Designing a minibinder against a Thermaceae protein

A tryptophan in a surface loop of the target stood at the middle of the binding site, touched by both a glutamine and a phenylalanine of the starting binder. The target was a Thermaceae protein, or possibly one domain of it, annotated with the sugar name dTDP-3-amino-3,4,6-trideoxy-alpha-D-glucopyranose. All structures and outcomes here were computed, and no affinity was measured.

Target sequence: MARNAYGWLYDKIYSFKDYAHEAALIREIIHSRNPGASSLLDVACGTGKHLDYLKAYYQVVGTDLDEGQLEEARKRHPDVAFYQADMRDFDLGQRFDAVTCLFSAIGHTGGVEGLGRAVASMARHLEPGGVLLIEPWLSPEVWQNGRPHAVFVDEPELKVVRMNTSRQEGRQSVLEFHYLLARPQGVEYFTEELRLFLFTHEEYMDAFRQAGLSVEFDPQGLTGRGLYVGLRS

Starting minibinder, 78 residues: MRPRATREELRSLALDLIQSFFFGGAMSSPAARRRYAREARRAIARRGYDERDVVDVLGESSPFGRSLRRELRALLAL

In silico complex, binder last:
């Protein structure tokens, strides 16, 4: 049982997330560096929640490796083009004024070589003057293994608990999510594993520079994790 | 009289609070952030720690640590 069987479940789990506010911040950051920006590619777009708001400002395109996520994204945004793509090596045959890779998605690249490939691939989709935004995962110095965490959804006809423990395999953070999902039809249990590589600050900076981008780090970012802002001259 | 918290104890709690915020999905909505802030303050108080000490331990070593210190300070003030 994968999360794809319940695409709507992801949206319930992250209903607390203020996508509108994040999109407004993204617009401000892009505008300050590329005031004429009109096109945006969201890499690893998931079910397209950021695009709910970003499409008010930009002509948007989305990519994700997970076709189940894209099925939900296409239902949400029938007017938007979505492509299945691996961020580490893709070519849509077009360029954009901005490219985003948000939340923790960059952690899926699996290592420093994968990070470099992903940033290079995203940079190749930028117009001259274009802006690349990458929201990082956690770094090794702030990661703690084995801590339990829980998220709850509590609605009249839907109760969800997602609990996780975590471990570290080398530099991979590994999160094992356990779900209890209760509806009038009954209660289900299933699990999901997420693997996110713990890159250092300098590894991010180096990946941007190797891709030919100038780069700044905004410590506050969108959600307090920070944000890497690359500019293609 | 409770012994003073060690740096390791303070850092462990600070990181746990920050990871619970990111993993637990407590970020972004005003209501979720306020609820999380109350729970975080209770966790600190249960241990007899000073909130300033828990926050300040994050800023010691890296740009990520300093970013997280700023975020935790803001959350605990809610």
């Amino acid at each position: 049982m994968a999360r794809n069987a319940y695409g709507w479940l992801y949206d319930k789990i992250y209903s607390f997330k203020d996508y509108a506010h994040e999109a407004a911040l993204i617009r401000e950051i892009i505008h300050s560096r590329n005031p004429g920006a009109s096109s945006l590619l969201d890499v690893a777009c998931g079910t397209g929640k950021h695009l709910d708001y970003l499409k008010a400002y930009y002509q948007v395109v989305g990519t994700d490796l997970d076709e189940g996520q894209l099925e939900e994204a296409r239902k949400r945004h029938p007017d938007v083009a979505f492509y299945q793509a691996d961020m580490r090596d893709f070519d849509l045959g077009q360029r954009f004024d901005a490219v985003t890779c948000l939340f923790s998605a960059i952690g899926h690249t699996g290592g420093v070589e994968g990070l470099g490939r992903a940033v290079a691939s995203m940079a190749r989709h930028l117009e001259p003057g274009g802006v690349l935004l990458i929201e990082p995962w956690l770094s090794p110095e702030v990661w703690q293994n084995g801590r339990p965490h829980a998220v709850f959804v509590d609605e009249p006809e839907l109760k969800v608990v997602r609990m996780n423990t975590s471990r570290q395999e080398g530099r991979q953070s590994v999160l094992e999510f356990h779900y209890l999902l209760a509806r009038p039809q009954g209660v289900e249990y299933f699990t999901e594993e997420l693997r996110l590589f713990l890159f250092t600050h300098e590894e991010y900076m180096d990946a941007f520079r190797q891709a030919g981008l100038s780069v700044e780090f905004d410590p506050q970012g969108l959600t307090g994790r920070g944000l890497y802002v690359g500019l293609r001259s | 009289m409770r012994p003073r918290a060690t740096r390791e104890e303070l850092r462990s709690l600070a990181l746990d609070l920050i990871q619970s915020f990111f993993f637990g999905g407590a970020m972004s909505s005003p209501a979720a952030r306020r609820r999380y802030a109350r729970e975080a303050r209770r966790a600190i108080a249960r241990r007899g720690y000073d909130e300033r000490d828990v926050v300040d331990v994050l800023g010691e070593s890296s740009p990520f640590g300093r970013s997280l210190r700023r975020e935790l300070r803001a959350l605990l003030a809610l």

That tryptophan was target Trp143. The binder approached the site with helix 1, the loop after it and helix 4. Each mutant was made from the best design so far, the incumbent, and compared with it.

Ser20Gln/Gly25Trp enlarged binder residues that had only grazed the target, Ser20 at His149 and Gly25 at Phe16 and Val151. The pair appeared to impair predicted binding, and no reliable complex emerged. Crowding was plausible, but could not be pinned on either mutation.

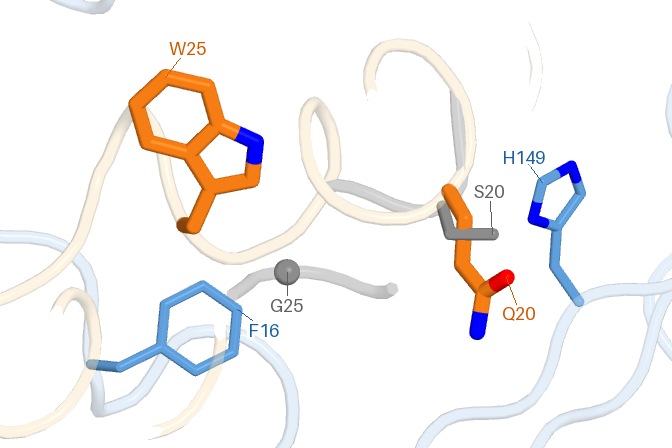
Ser20Gln/Gly25Trp near target Phe16 and His149, with old side chains gray, new ones orange and target residues blue. Throughout, dashed lines are the polar contacts of just the one model drawn; some don't hold up in repeat predictions, and the text doesn't count them.

Ser12Tyr replaced a helix 1 serine whose side chain and backbone hydrogen-bonded to target Gln144. According to the prediction, this mutant bound worse than the incumbent. Its placement was uncertain; perhaps tyrosine's hydroxyl sat too far out to stand in for serine's.

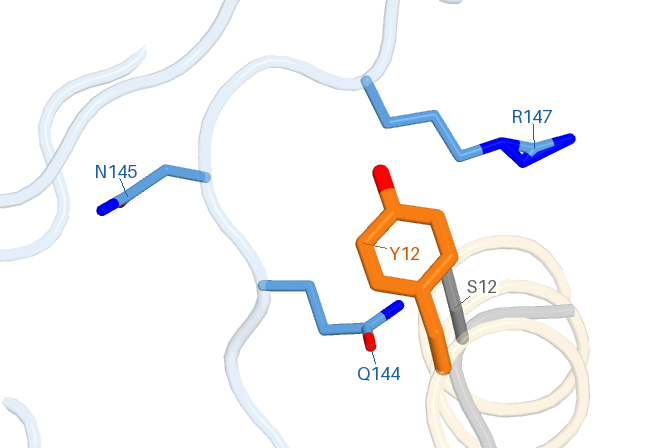
Ser12Tyr near target Gln144, Asn145 and Arg147.

Pro63Asn changed the proline at the start of helix 4, which rested against target His201 and Phe217. Predicted recognition of the target was poorer, with no dependable pose. A flexible, polar asparagine probably substituted badly for a rigid, nonpolar ring beside aromatic side chains.

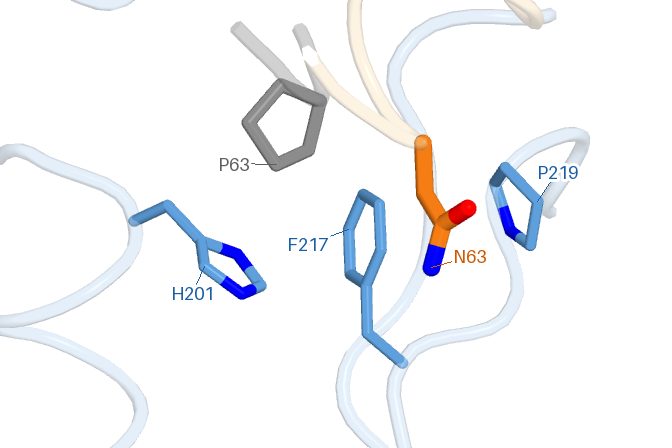
Pro63Asn near target His201, Phe217 and Pro219.

Ser28Pro altered a binder loop residue hydrogen-bonded to the backbone of target Phe16. The mutation appeared to weaken modelled binding and left the complex unresolved. Proline restricts the backbone and lacks an amide hydrogen, either of which might have disturbed the loop.

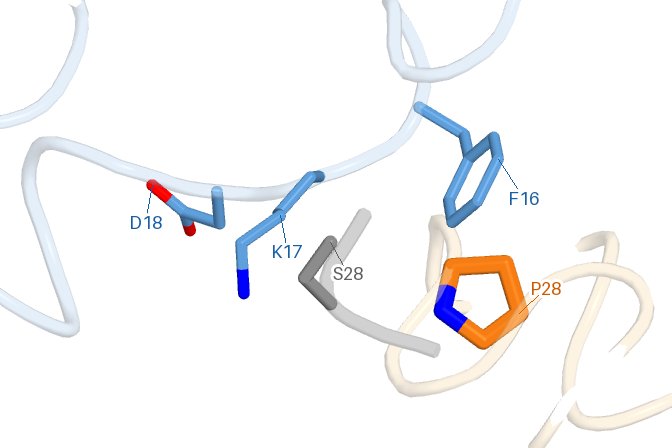
Ser28Pro near target Phe16, Lys17 and Asp18.

Glu71Asp shortened a helix 4 side chain lying against target Gly224. The mutant was predicted to bind worse than the incumbent and could not be placed with confidence. Aspartate kept the charge while offering less nonpolar surface and favoring helices less, which may explain the loss.

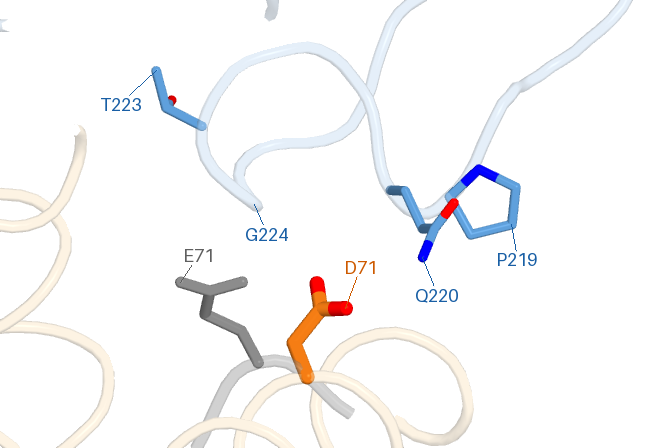
Glu71Asp near target Pro219, Gln220, Thr223 and Gly224.

Met27Gln put an amide in place of a loop methionine that touched target Thr223. Predicted recognition remained intact, and the incumbent stayed. Glutamine made the same contact, suggesting that a neutral side chain of similar length could serve.

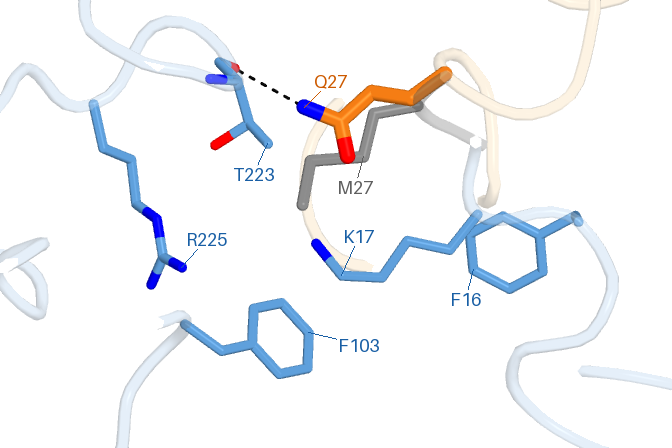
Met27Gln near target Phe16, Lys17, Phe103, Thr223 and Arg225.

Gly25Ile/Met27Thr changed both the glycine that skimmed target Phe16 and Val151 and the methionine beside target Thr223. Together they appeared to impair predicted binding, yielding no trustworthy pose. Both new residues branch next to the backbone and may have strained the loop, though their effects were not separated.

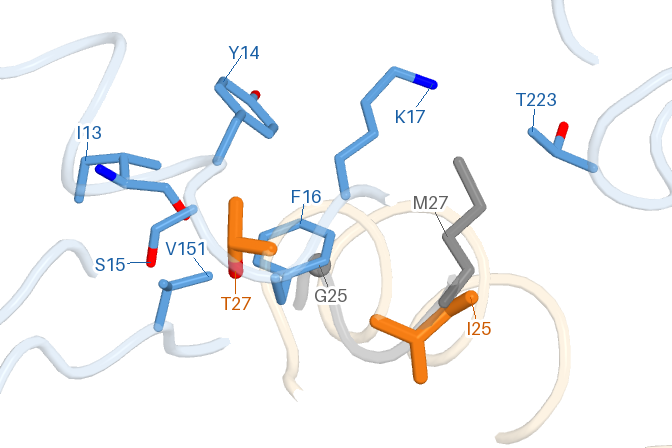
Gly25Ile/Met27Thr laid onto the earlier design's pose, near target Tyr14, Phe16, Val151 and Thr223.

Ala26Asn/Phe64Lys combined a loop position that had no steady target contact with one nestled among target Pro136, Ser139, His201, Tyr204, Phe217 and Tyr228. According to the prediction, the mutant bound worse than the incumbent. No convincing complex formed. A charge in that largely aromatic pocket was the likelier cause, but Asn26 could not be excluded.

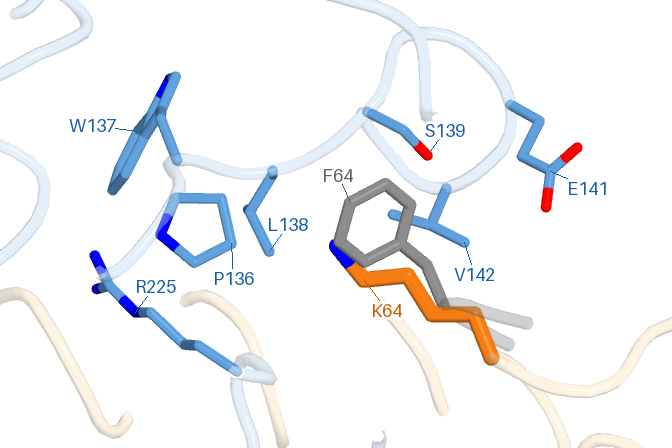
Phe64Lys near target Pro136, Trp137, Leu138 and Ser139.

Ser28Phe/Phe64His replaced the serine bonded to the backbone of target Phe16 and the phenylalanine in the aromatic pocket. Predicted recognition was far better, and this mutant became the incumbent. Binder Phe28 lay against target Tyr14, Phe16 and Lys17. Binder His64 kept a ring among target His201, Tyr204 and Phe217 while forming hydrogen bonds to Ser139 and Tyr228. Added nonpolar contact in the loop and satisfied hydroxyls in the pocket could each have helped; neither mutation was tested alone.

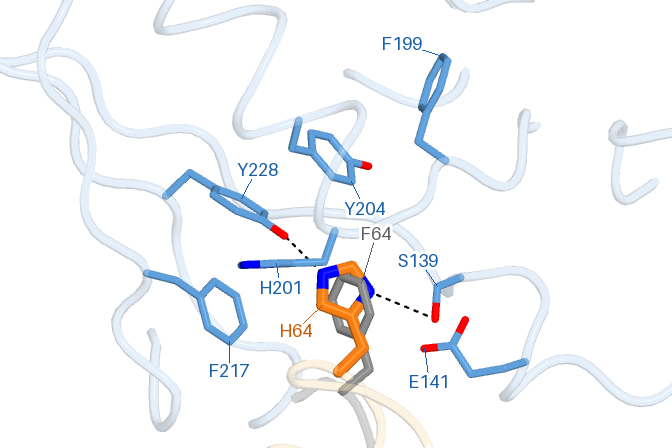
Phe64His near target Ser139, His201, Tyr204, Phe217 and Tyr228.

Leu15Ile reshaped a helix 1 side chain in contact with target Val142 and Gln144. It appeared to improve predicted binding and was carried forward. Isoleucine kept those neighbors and also reached Trp143. The better fit this implied seemed to outweigh a lost hydrogen bond from binder Arg11 to the backbone of target Glu141.

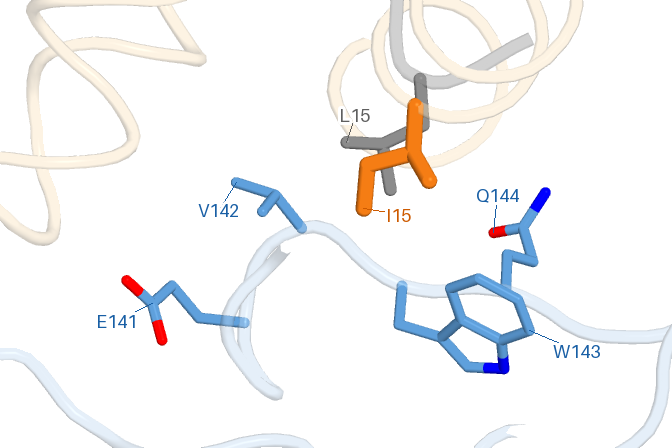
Leu15Ile near target Glu141, Val142, Trp143 and Gln144.

Gln19Ser shortened a helix 1 residue that leaned on target Trp143 and hydrogen-bonded to the backbone of Gln144. The prediction had this mutant binding far worse than the incumbent. Serine lost both interactions and merely brushed target His149. Binder Ser20 gained a hydrogen bond to target Arg147, and binder His64 a contact with Pro136, but these evidently could not replace glutamine's reach.

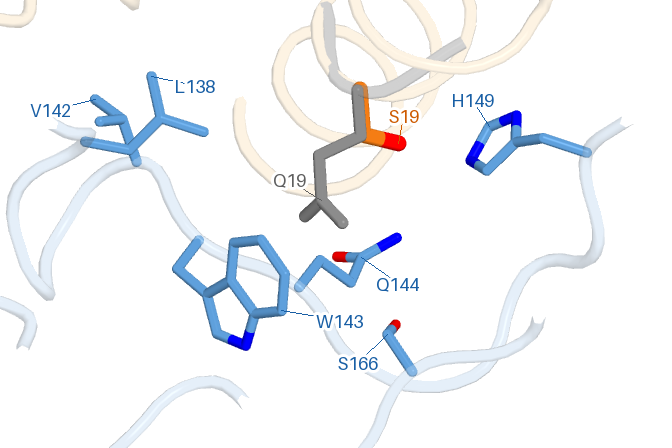
Gln19Ser near target Trp143, Gln144 and His149.

Glu71Leu removed the charge from the binder side chain against target Gly224. Modelled recognition was better, and the mutant became the incumbent. Leucine kept the contact, and the bond from binder Arg11 to target Glu141 returned. Taken with the aspartate result, this suggested that the exposed backbone at Gly224 preferred a nonpolar, helix-favoring neighbor.

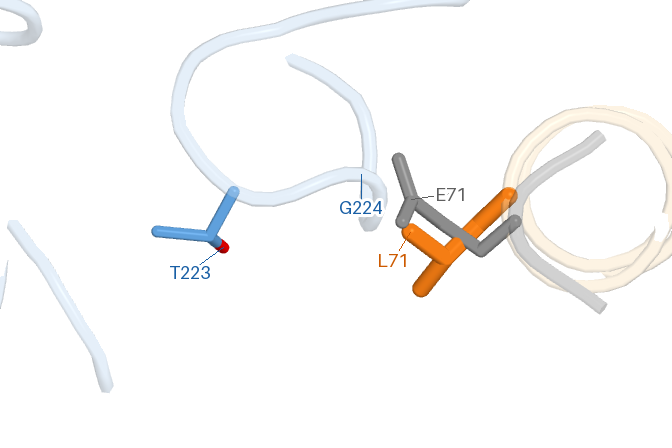
Glu71Leu near target Thr223 and Gly224.

Gly25Gln added a side chain where the binder now only grazed target Val151. It appeared to have no real effect on predicted binding and was not kept. Glutamine touched target Val151 and Phe152 and hydrogen-bonded to the latter's backbone, while binder Ser29 lost contact with target Phe16, possibly offsetting the gain. Glycine was thus dispensable, at least in this background.

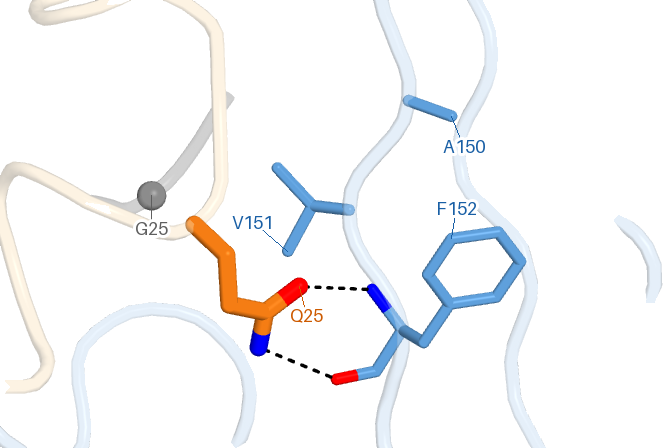
Gly25Gln near target Ala150, Val151 and Phe152.

Gly25Gln/Arg70Tyr repeated that change beside target Val151 and replaced a helix 4 arginine touching target Gln220. According to the prediction, the mutant bound about as well as the incumbent, which stayed. Gln25 behaved as before, again with the Ser29 contact lost. Binder Tyr70 met target Pro219 as well as Gln220, and binder Leu68 traded target Arg225 for Leu138. The tyrosine seemed to add nothing overall.

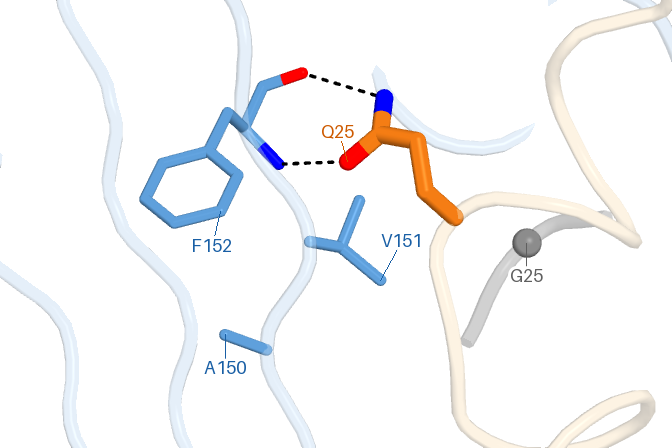
Gly25Gln, as paired with Arg70Tyr, near target Ala150, Val151 and Phe152.

Met27Glu introduced a charge where binder Met27 now touched target Phe103 and Thr223. Predicted recognition was poorer. Glutamate formed a hydrogen bond to Thr223 and a salt bridge with Arg225 but left Phe103, and binder Leu68 lost its contact with Arg225. Since neutral glutamine had been tolerated earlier, the cost of stripping water from a carboxylate may have exceeded what the new bonds repaid.

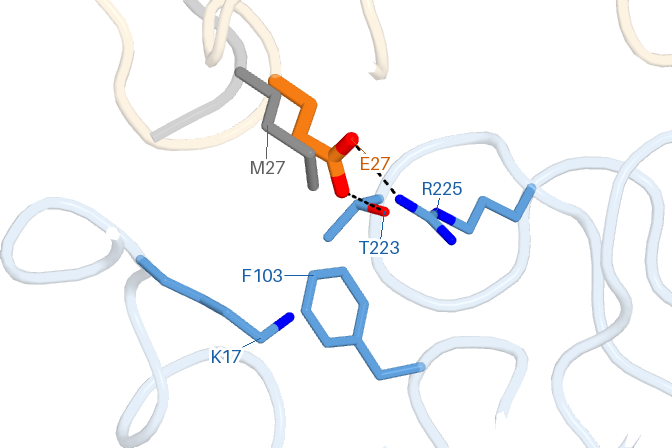
Met27Glu near target Lys17, Phe103, Thr223 and Arg225.

Ser67Ala removed the hydroxyl from a helix 4 residue that touched target Pro219 and hydrogen-bonded to its backbone. It appeared to leave predicted binding essentially unchanged and was not adopted. Alanine sat against target Phe217 and Pro219, and this nonpolar contact perhaps made up for the missing bond.

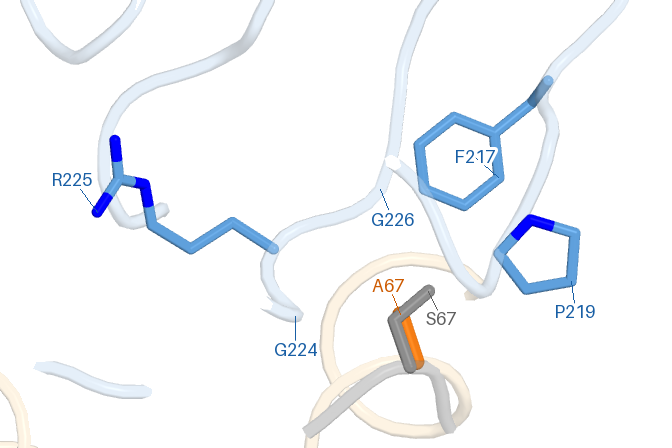
Ser67Ala near target Phe217, Pro219 and Gly224.

The best design overall carried Leu15Ile/Ser28Phe/Phe64His/Glu71Leu. It had a confidently modelled interface and was predicted to bind far better than the starting design.

Final sequence: MRPRATREELRSLAIDLIQSFFFGGAMFSPAARRRYAREARRAIARRGYDERDVVDVLGESSPHGRSLRRLLRALLAL

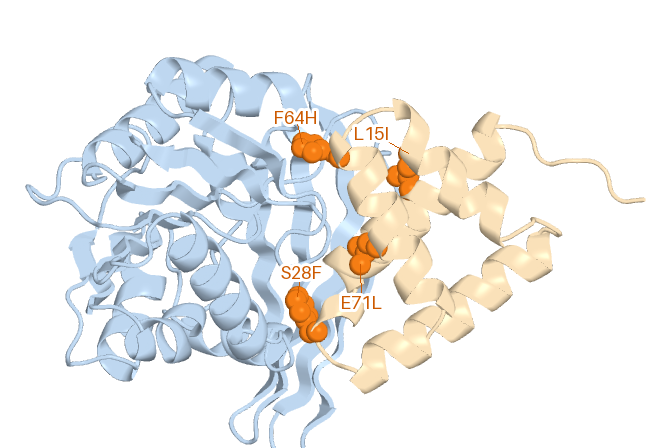
The final complex, with the target pale blue, the binder pale orange and side chains that differ from the start as orange spheres.

The predictions favored a binder that gripped the target's Trp143 loop with helix 1: a small hydrogen-bonding serine at position 12, a branched nonpolar isoleucine at 15 and a glutamine at 19 long enough to reach the Gln144 backbone. Binder Phe22 and Phe23 supplied aromatic contact around target Leu138 and Trp143 but were never varied. On helix 4, the predictions favored proline at 63 and leucine at 71. They also favored the pairing of a hydrogen-bonding ring, His64, in the aromatic pocket with Phe28, which ended up against target Tyr14. Position 27 accepted a long neutral side chain, and 25, 67 and 70 allowed some substitution without gain.

The predictions argued against a bulky ring at 12, a short side chain at 19, proline at 28, asparagine at 63, acidic residues at 27 or 71 and, less certainly, lysine at 64. New hydrogen bonds or salt bridges did not by themselves improve predicted binding when existing contacts were given up for them.